Design review of a nanobody against a Winogradskyella SRPBCC family protein

The target is an SRPBCC family protein from Winogradskyella, or possibly one domain of it: MKFSTEILIRKPLQDVIHKMNNIENKKHWQDGLYKIEHLSGNPGEFGAKIRLTYRFSGQQMEVIETITKQNFPDEFYADYASKGIRNIQENYFKSTKEGDTLWTCVNEYIPTNFLMHAMIVFMPRTYKKQARKYMANFKNFIENGTSVTHA

The starting nanobody, numbered sequentially like the target, is: QVQLQESGGGLVQAGGSLRVSCAASGRTSSIVAMAWFRQAPGKEREFLAAMFRGGSTYYGDSVRGRFTISRDYAKNSVDLQLDGLRPEDTAVYYCAAVLLPGPYFFTEESIYWGQGTQVTVSS

A model of the two together, with the target as the first chain:
């Protein structure tokens, strides 16, 4: 399943890229992020791998992020591998006439088992809703200084 | 805070039928799907069927129209009707609840499992 979501961030492109490229900022816009572990490669660069551990309500999830293209300020691609599903994410950025940033995120979800396949087929709007929430959390962080750890 | 209670397993002769039931209690409003799996000794856990919020159903290939998932409103349960049973259907049958997790990825880690109910099919 592949879809696109878009959000306008009322900050200059270089501010957006600076905040997004800093791995330590992830905790401020990714709910439940508990731990970030460097696995291989140079942080923030093509081929870098990190393990992201999320905790919610006594449960724990792990996701392996691999950077598959780093071409800031224009684009940034990452691959997210987790148990039963893989997410291929493409991020595109451009400045507006007003000096703001338009962020377009293209997500592809690739299930590796049958139940996750069924979730994608029967609940596609839930995945899109979560992608929008992800982007909105970043928008709030950069525009308002709002952190999900303090909000 | 979701509890799953499975029932209806047992011993049945080949060609027979059973109905297994799964009741969910606690904070069930976050459940987006209920599913049935099975696991035979020495094999991996196998998907059988799912029922989604809104009533849509989905079936694994291995059951080929022999199993039917349904909701029993009188028992407030999600049931799996097992028809045309064969000895190779002998397994522990697991109920699963798929919850809407936190922020961003539905994974197998967002699945809560019941303890299972044994189904044994004799020749």
């Amino acid at each position: 399943m592949k879809f696109s979501t878009e959000i306008l961030i009322r900050k200059p492109l270089q501010d957006v890229i600076h905040k997004m490229n800093n791995i330590e900022n992830k905790k401020h816009w990714q709910d439940g992020l508990y731990k970030i572990e460097h696995l291989s490669g140079n942080p923030g660069e093509f081929g870098a791998k990190i393990r992201l551990t999320y905790r919610f309500s006594g449960q724990q999830m792990e996701v392996i992020e691999t950077i598959t293209k780093q071409n800031f300020p224009d684009e940034f691609y990452a691959d997210y591998a987790s148990k039963g599903i893989r997410n291929i994410q493409e991020n595109y950025f451009k400045s507006t006439k007003e000096g703001d940033t338009l962020w377009t995120c293209v997500n592809e979800y690739i299930p590796t088992n049958f139940l996750m396949h069924a979730m994608i087929v029967f609940m596609p709007r839930t995945y899109k809703k979560q992608a929008r929430k992800y982007m909105a959390n970043f928008k709030n962080f950069i525009e308002n200084g709002t952190s999900v750890t303090h909000a | 805070q979701v509890q799953l209670q499975e029932s209806g397993g047992g011993l049945v002769q080949a060609g027979g039928s059973l109905r297994v039931s799964c009741a969910a209690s606690g904070r069930t409003s976050s459940i987006v799907a209920m599913a049935w799996f099975r696991q035979a000794p020495g094999k991996e856990r196998e998907f059988l069927a799912a029922m989604f919020r809104g009533g849509s159903t989905y079936y694994g290939d291995s059951v080929r129209g022999r199993f039917t998932i349904s909701r029993d409103y009188a028992k407030n349960s999600v049931d799996l009707q097992l028809d045309g049973l064969r000895p190779e259907d002998t397994a522990v049958y697991y109920c699963a609840a798929v919850l809407l997790p936190g922020p961003y990825f539905f994974t197998e880690e967002s699945i809560y499992w019941g303890q299972g109910t044994q189904v044994t099919v004799s020749s």

Every structure and outcome here comes from computed predictions of the interface, and no affinity has been measured.

The first mutant is Phe52Trp, in the binder's CDR2. The starting design, which is the baseline, has no reliably modelled position on the target, so none of its residues has known contacts. The predicted effect of Phe52Trp on binding is neutral. The larger ring rests on target Phe122 and Met123, plausible hydrophobic partners, but the change is not kept.

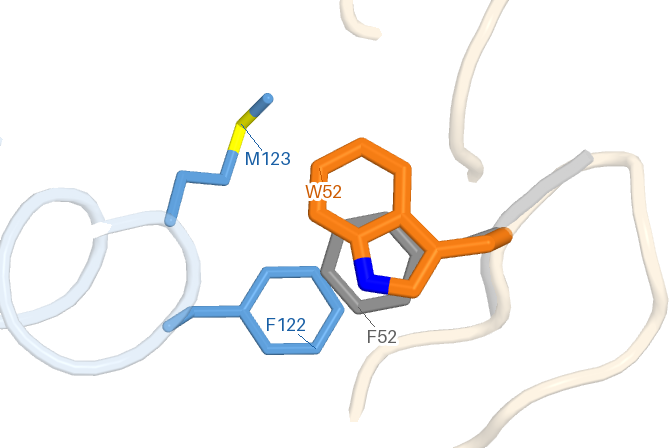
Phe52Trp by target Phe122 and Met123, with the old binder laid onto the new pose, the old side chain gray, the new one orange and target residues blue. These views use one predicted model apiece and draw its polar contacts as dashes; a bond that most other predictions lack is treated as absent in the text.

Ser56Tyr/Tyr112Arg adds a ring to CDR2 and trades one for a positive charge in CDR3. After these changes, the predicted affinity for the target is about the same. The binder still has no dependable placement, so there are no contacts to interpret.

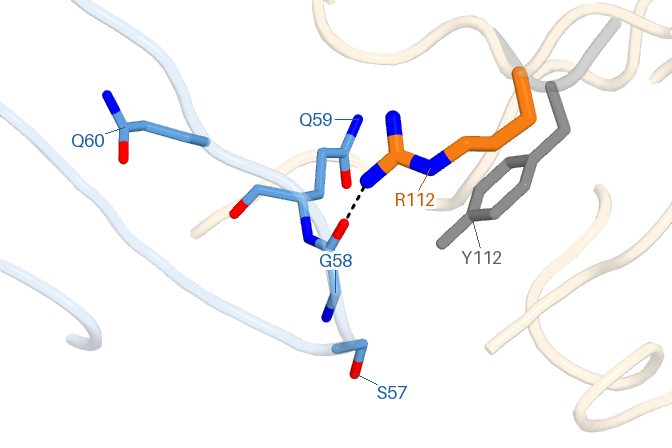
Tyr112Arg with target Ser57, Gly58, Gln59 and Gln60.

Phe52Val replaces the CDR2 ring with a small branched side chain. Adding it should make binding no different. Val52 only grazes target Phe122 and Met123. With larger and smaller residues faring alike, size here does not seem to be what limits the starting design.

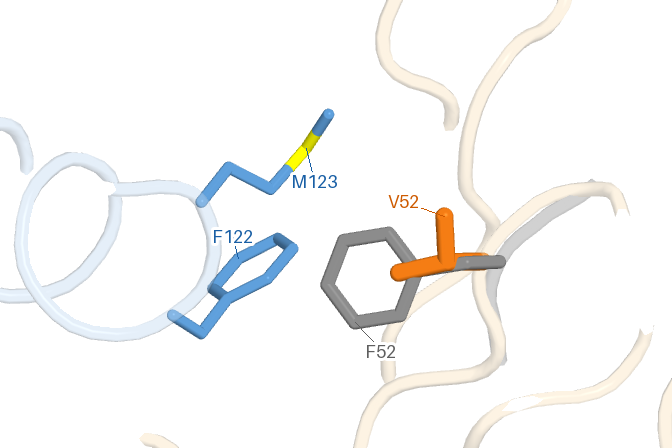
Phe52Val by target Phe122 and Met123, with the old binder laid onto the new pose.

Phe105Met/Ile111Pro alters two hydrophobic CDR3 residues. Swap these in and the nanobody is predicted to end up a weaker binder. Its placement remains uncertain, so contacts cannot explain the loss or say which change causes it.

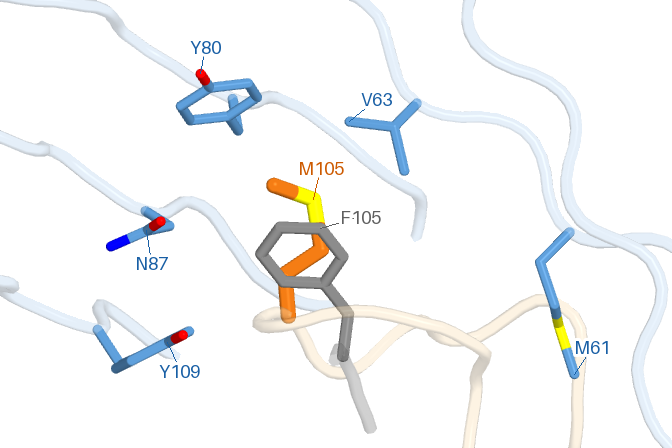
Phe105Met with target Met61, Val63, Tyr80, Asn87 and Tyr109.

Ala35Ser adds a hydroxyl to a small CDR1 side chain. Judged against the baseline, this mutant's modelled hold on the target is neither firmer nor looser. No reliable pose emerges, and alanine stays.

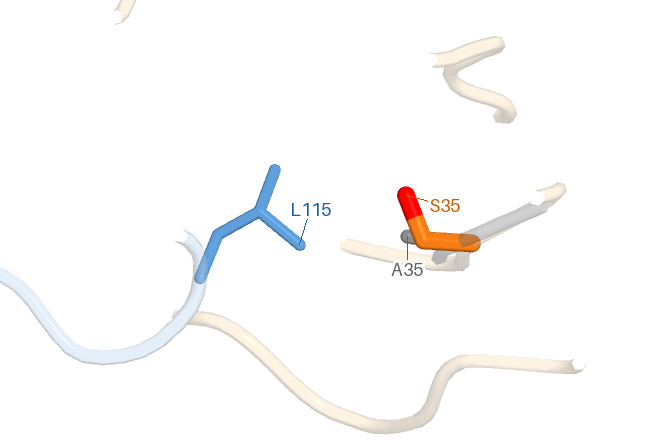
Ala35Ser with target Leu115.

Phe52Tyr/Tyr104His substitutes more polar rings in CDR2 and CDR3. The computed effect of the pair on binding is neutral. Neither new residue can be placed with confidence, and the starting design remains the baseline.

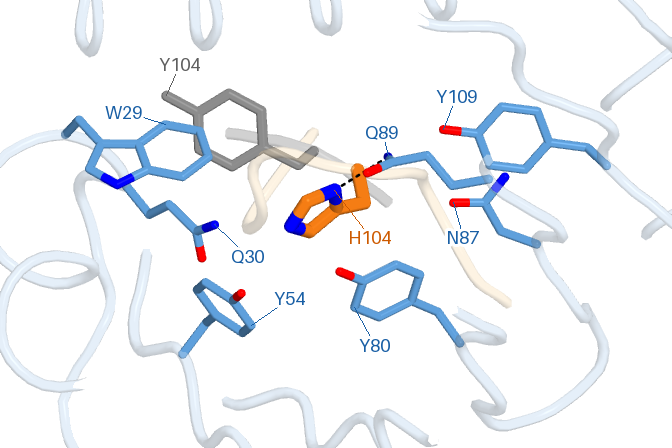
Tyr104His with target Trp29, Gln30, Tyr54, Tyr80, Asn87, Gln89 and Tyr109.

Pro101Leu/Pro103Ser removes two prolines from CDR3. After these changes, the predicted affinity is higher, and the mutant becomes the baseline. The binder now has a defined pose, with Leu101 against Phe56 on a target strand and Ser103 brushing Gln130 and Lys133 on a target helix. A freer backbone may let the loop fit, and leucine offers a hydrophobic contact, but the two contributions cannot be separated.

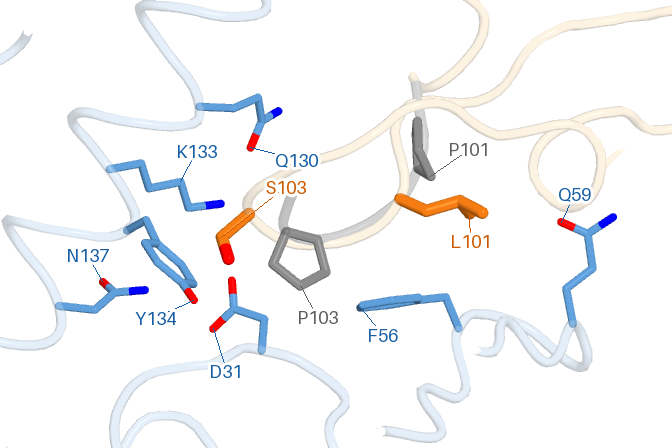
Pro101Leu/Pro103Ser with target Asp31, Phe56, Gln59, Gln130, Lys133, Tyr134 and Asn137.

Thr107Pro changes a CDR3 residue that lies against Ser82 and Ile85 of the target's strands. Adding it should make binding weaker, so it is dropped. Pro107 meets target Met61 instead. Despite new contacts nearby, hydrogen bonds from binder Tyr104 to target Gln130 and from binder Glu109 to the target Glu62 backbone disappear. Proline probably bends the loop away from its earlier fit.

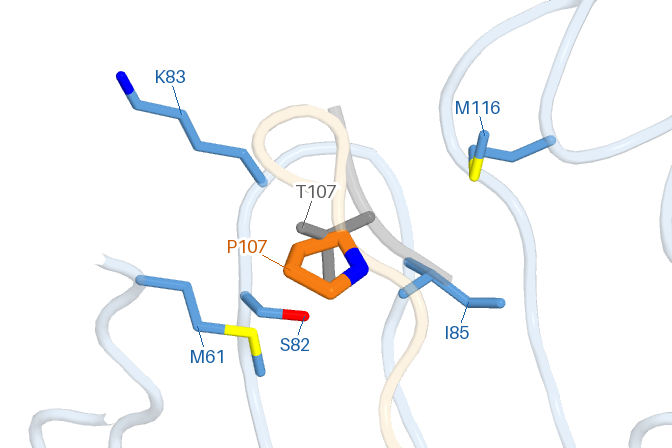
Thr107Pro with target Met61, Ser82, Lys83, Ile85 and Met116.

Ile111Trp/Tyr112Leu changes the end of CDR3, where Ile111 touches target Leu115 and Tyr112 touches target Gln59. Swap in the pair and the predicted result is a weaker binder. Trp111 reaches both Leu115 and Met119 of the target, but Leu112 has no lasting partner, and binder Ala35 and Val98 lose Leu115. Crowding by tryptophan, loss of the tyrosine or both could be responsible.

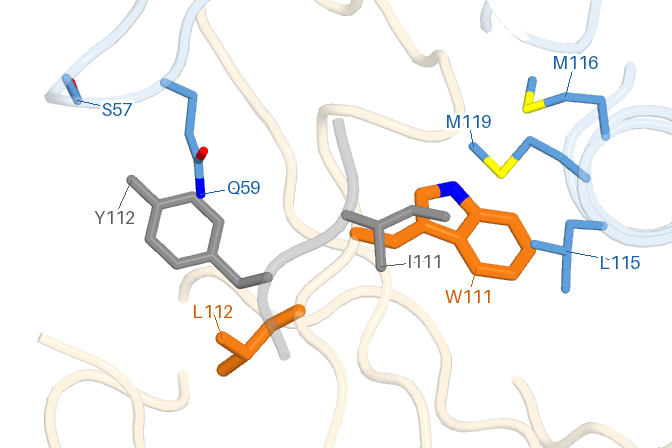
Ile111Trp/Tyr112Leu with target Ser57, Gln59, Leu115, Met116 and Met119.

Tyr58Phe removes the hydroxyl from a CDR2 ring resting on the target's helical Ala118 and Phe122. Judged against the baseline, the predicted hold is about as firm, and tyrosine stays. Phe58 keeps both partners, which suggests that the ring does the work.

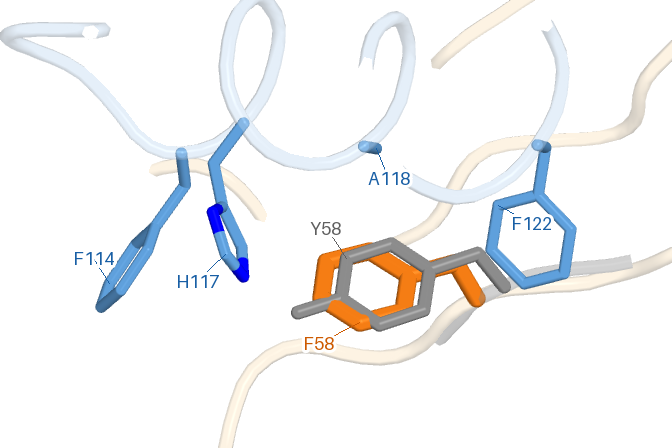
Tyr58Phe with target Phe114, His117, Ala118 and Phe122.

Glu109Tyr replaces a CDR3 residue that forms a salt bridge with target Lys83, lies against Met61, and hydrogen-bonds to the Glu62 backbone and, through its own backbone, to Gln59. The predicted effect on binding is strongly negative, so glutamate stays. The mutant no longer has a reliable pose. A bulky neutral ring cannot replace the carboxylate, which likely anchors the loop.

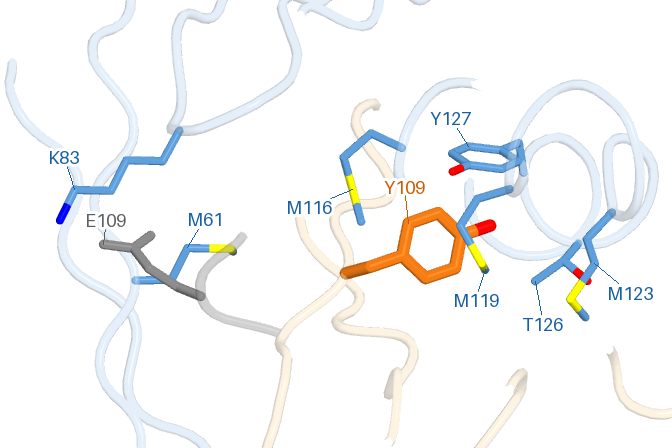
Glu109Tyr laid onto the earlier design's pose, with target Met61, Lys83, Met116, Met119, Met123, Thr126 and Tyr127.

Leu101Glu puts a negative charge on the CDR3 residue touching target Phe56. After this change, the computed affinity is lower, and leucine stays. Glu101 still meets Phe56, but binder Ala35 and Val98 lose target Leu115, and binder Phe52 loses target Ala118. A carboxylate is probably a poor partner for the aromatic ring, and the binder appears to shift.

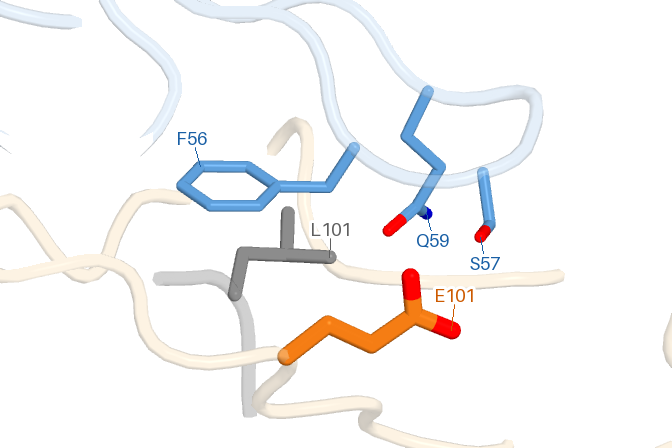
Leu101Glu with target Phe56, Ser57 and Gln59.

Tyr104Leu changes a CDR3 residue that leans on target Gln130 and hydrogen-bonds to it through the backbone. Adding it should make binding tighter, and this mutant becomes the baseline. Leu104 keeps that bond and nestles against Tyr54, Phe56 and Met61 on the target's strands. Binder Gly102 gains a backbone hydrogen bond to target Gln130, and binder Ser103 bonds to target Asp31. The compact leucine seems to fit this hydrophobic patch better than tyrosine, letting its neighbours settle.

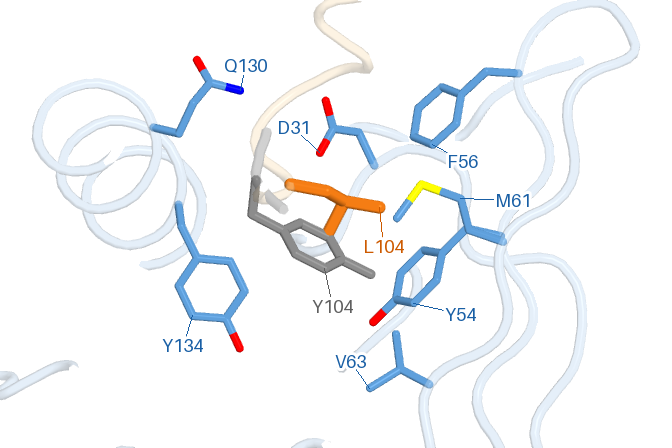
Tyr104Leu with target Asp31, Tyr54, Phe56, Met61, Val63, Gln130 and Tyr134.

Ser110Asn enlarges a CDR3 residue that only skims target Gln59 and Met61. Swap it in and the nanobody is expected to be a weaker binder, so serine stays. Asn110 grazes Met61 alone. Binder Leu104 finds additional partners, but the recently gained hydrogen bonds of binder Gly102 and Ser103 are lost. Position 110 may matter more for loop shape than for direct contact.

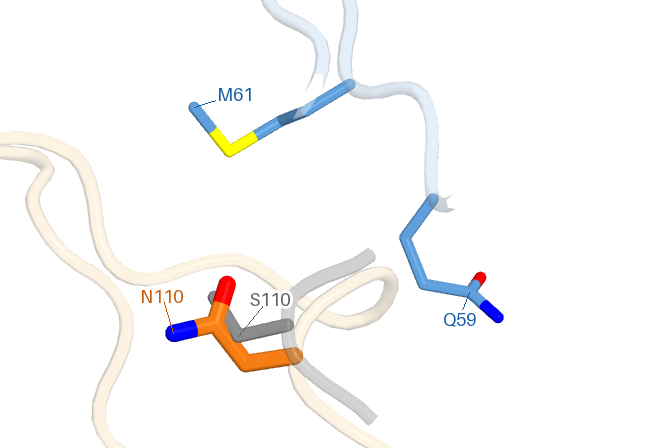
Ser110Asn with target Gln59 and Met61.

Leu101Lys puts a positive charge where the binder's leucine now touches target Phe56, Gln59 and Met61. Judged against the baseline, the modelled hold is far looser, and the change is dropped. Lys101 loses Met61, binder Leu104 loses both Met61 and its bond to target Gln130, and binder Ser103 loses its bond to target Asp31. Since glutamate also fares worse, this site probably prefers a hydrophobic side chain to either charge.

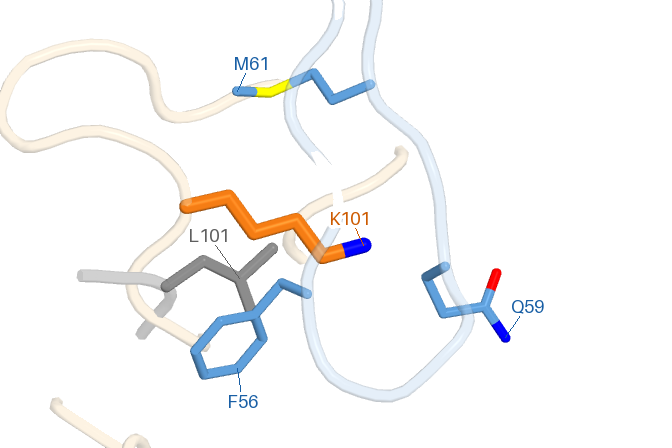
Leu101Lys with target Phe56, Gln59 and Met61.

Phe106Pro changes a CDR3 residue set against the target's helical Met119, Thr126 and Tyr127. The predicted effect on binding is strongly positive, and the mutant becomes the baseline. Pro106 keeps all three partners, and binder Leu100 gains target Thr126, although binder Arg53 comes near the like charge of target Lys129. These small differences hardly explain so large a gain. Proline may fix a favorable turn while still supplying a hydrophobic ring.

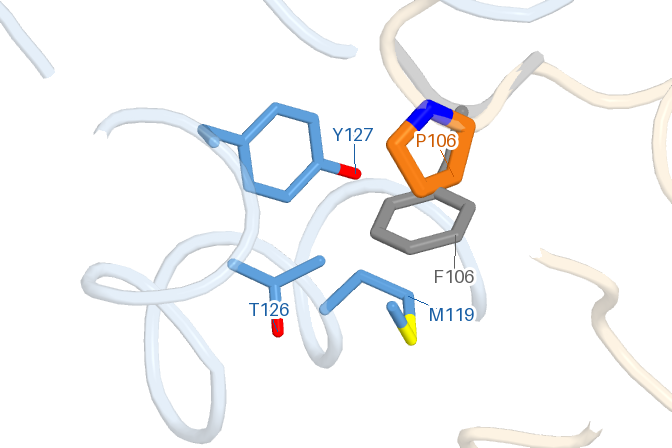
Phe106Pro with target Met119, Thr126 and Tyr127.

Leu100Ile moves the branch point of a CDR3 side chain touching target Thr126 and Gln130. After this change, the predicted affinity is about the same, and leucine stays. Ile100 retains only Thr126, but binder Pro106 gains a backbone hydrogen bond to target Tyr127, and binder Arg53 is no longer close to target Lys129. The gains and loss may cancel.

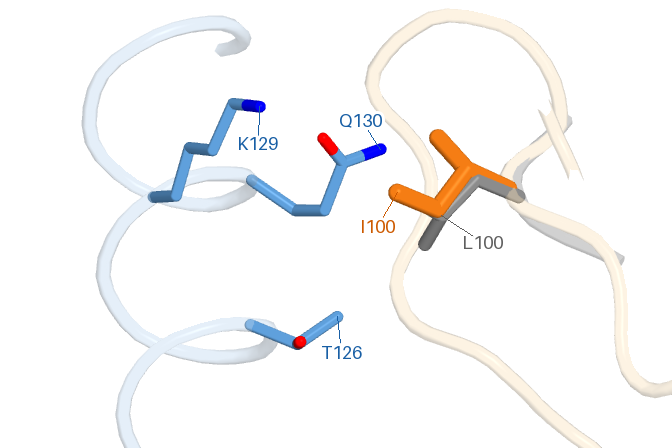
Leu100Ile with target Thr126, Lys129 and Gln130.

Ser56Gly/Ser110Asn changes a CDR2 serine resting on target Phe122 and the CDR3 serine that skims target Gln59 and Met61. Adding the pair should make binding weaker, so neither is kept. Gly56 scarcely reaches Phe122, Asn110 remains a marginal contact, and binder Leu99 and Thr107 lose target Gln59 and Met61, respectively. Ser110Asn was unfavorable alone on an earlier baseline and may account for the loss, leaving glycine's share unknown.

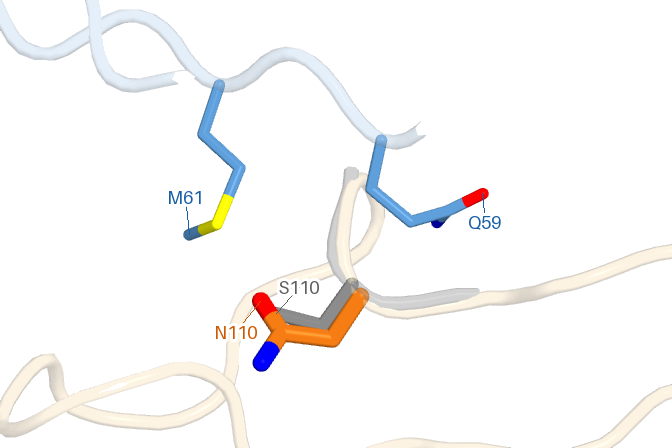
Ser110Asn with target Gln59 and Met61.

The best design overall carries Pro101Leu/Pro103Ser/Tyr104Leu/Phe106Pro, all in CDR3. It has a confidently modelled interface and is predicted to bind far better than the starting design.

Its sequence is: QVQLQESGGGLVQAGGSLRVSCAASGRTSSIVAMAWFRQAPGKEREFLAAMFRGGSTYYGDSVRGRFTISRDYAKNSVDLQLDGLRPEDTAVYYCAAVLLLGSLFPTEESIYWGQGTQVTVSS

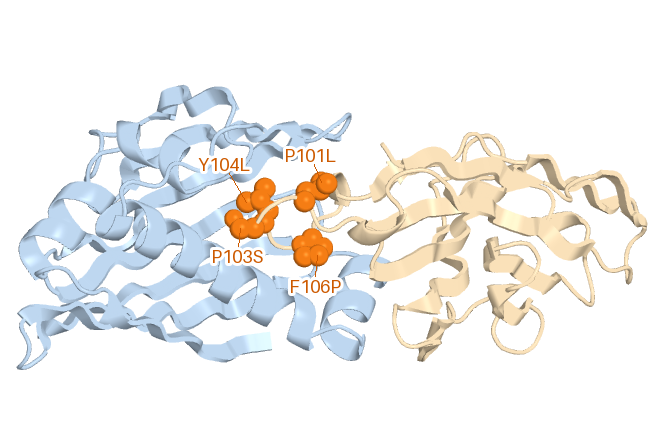
The final complex, with the target pale blue, the binder pale orange and side chains that differ from the start as orange spheres.

The predictions favor a binder whose CDR3 bridges the target's strands and helices. They prefer leucine at binder positions 101 and 104, covering the hydrophobic patch of target Tyr54, Phe56 and Met61, and proline at 106, against target Met119, Thr126 and Tyr127. Between them, binder Phe105 lies on target Ile85, Asn87, Tyr109 and Tyr127, though it was never changed alone. The main polar anchors are binder Glu109, paired with target Lys83, binder Ser103, bonded to target Asp31, and the binder backbone at 102 and 104, bonded to target Gln130.

Outside CDR3, binder Ala35 and framework Phe37 and Phe47 cover target Leu115, while binder Phe52 and Tyr58 rest on target Ala118 and Phe122. Either tyrosine or phenylalanine serves at 58, and leucine or isoleucine at 100. Neutral results from before the binder had a pose say little about what the final interface tolerates.

The predictions argue against a charge at binder position 101, tyrosine in place of Glu109, asparagine at 110, and the pairs Phe105Met/Ile111Pro and Ile111Trp/Tyr112Leu. Proline depends on position: it is favored at 106 and disfavored at 107, and the design does better with those at 101 and 103 replaced together.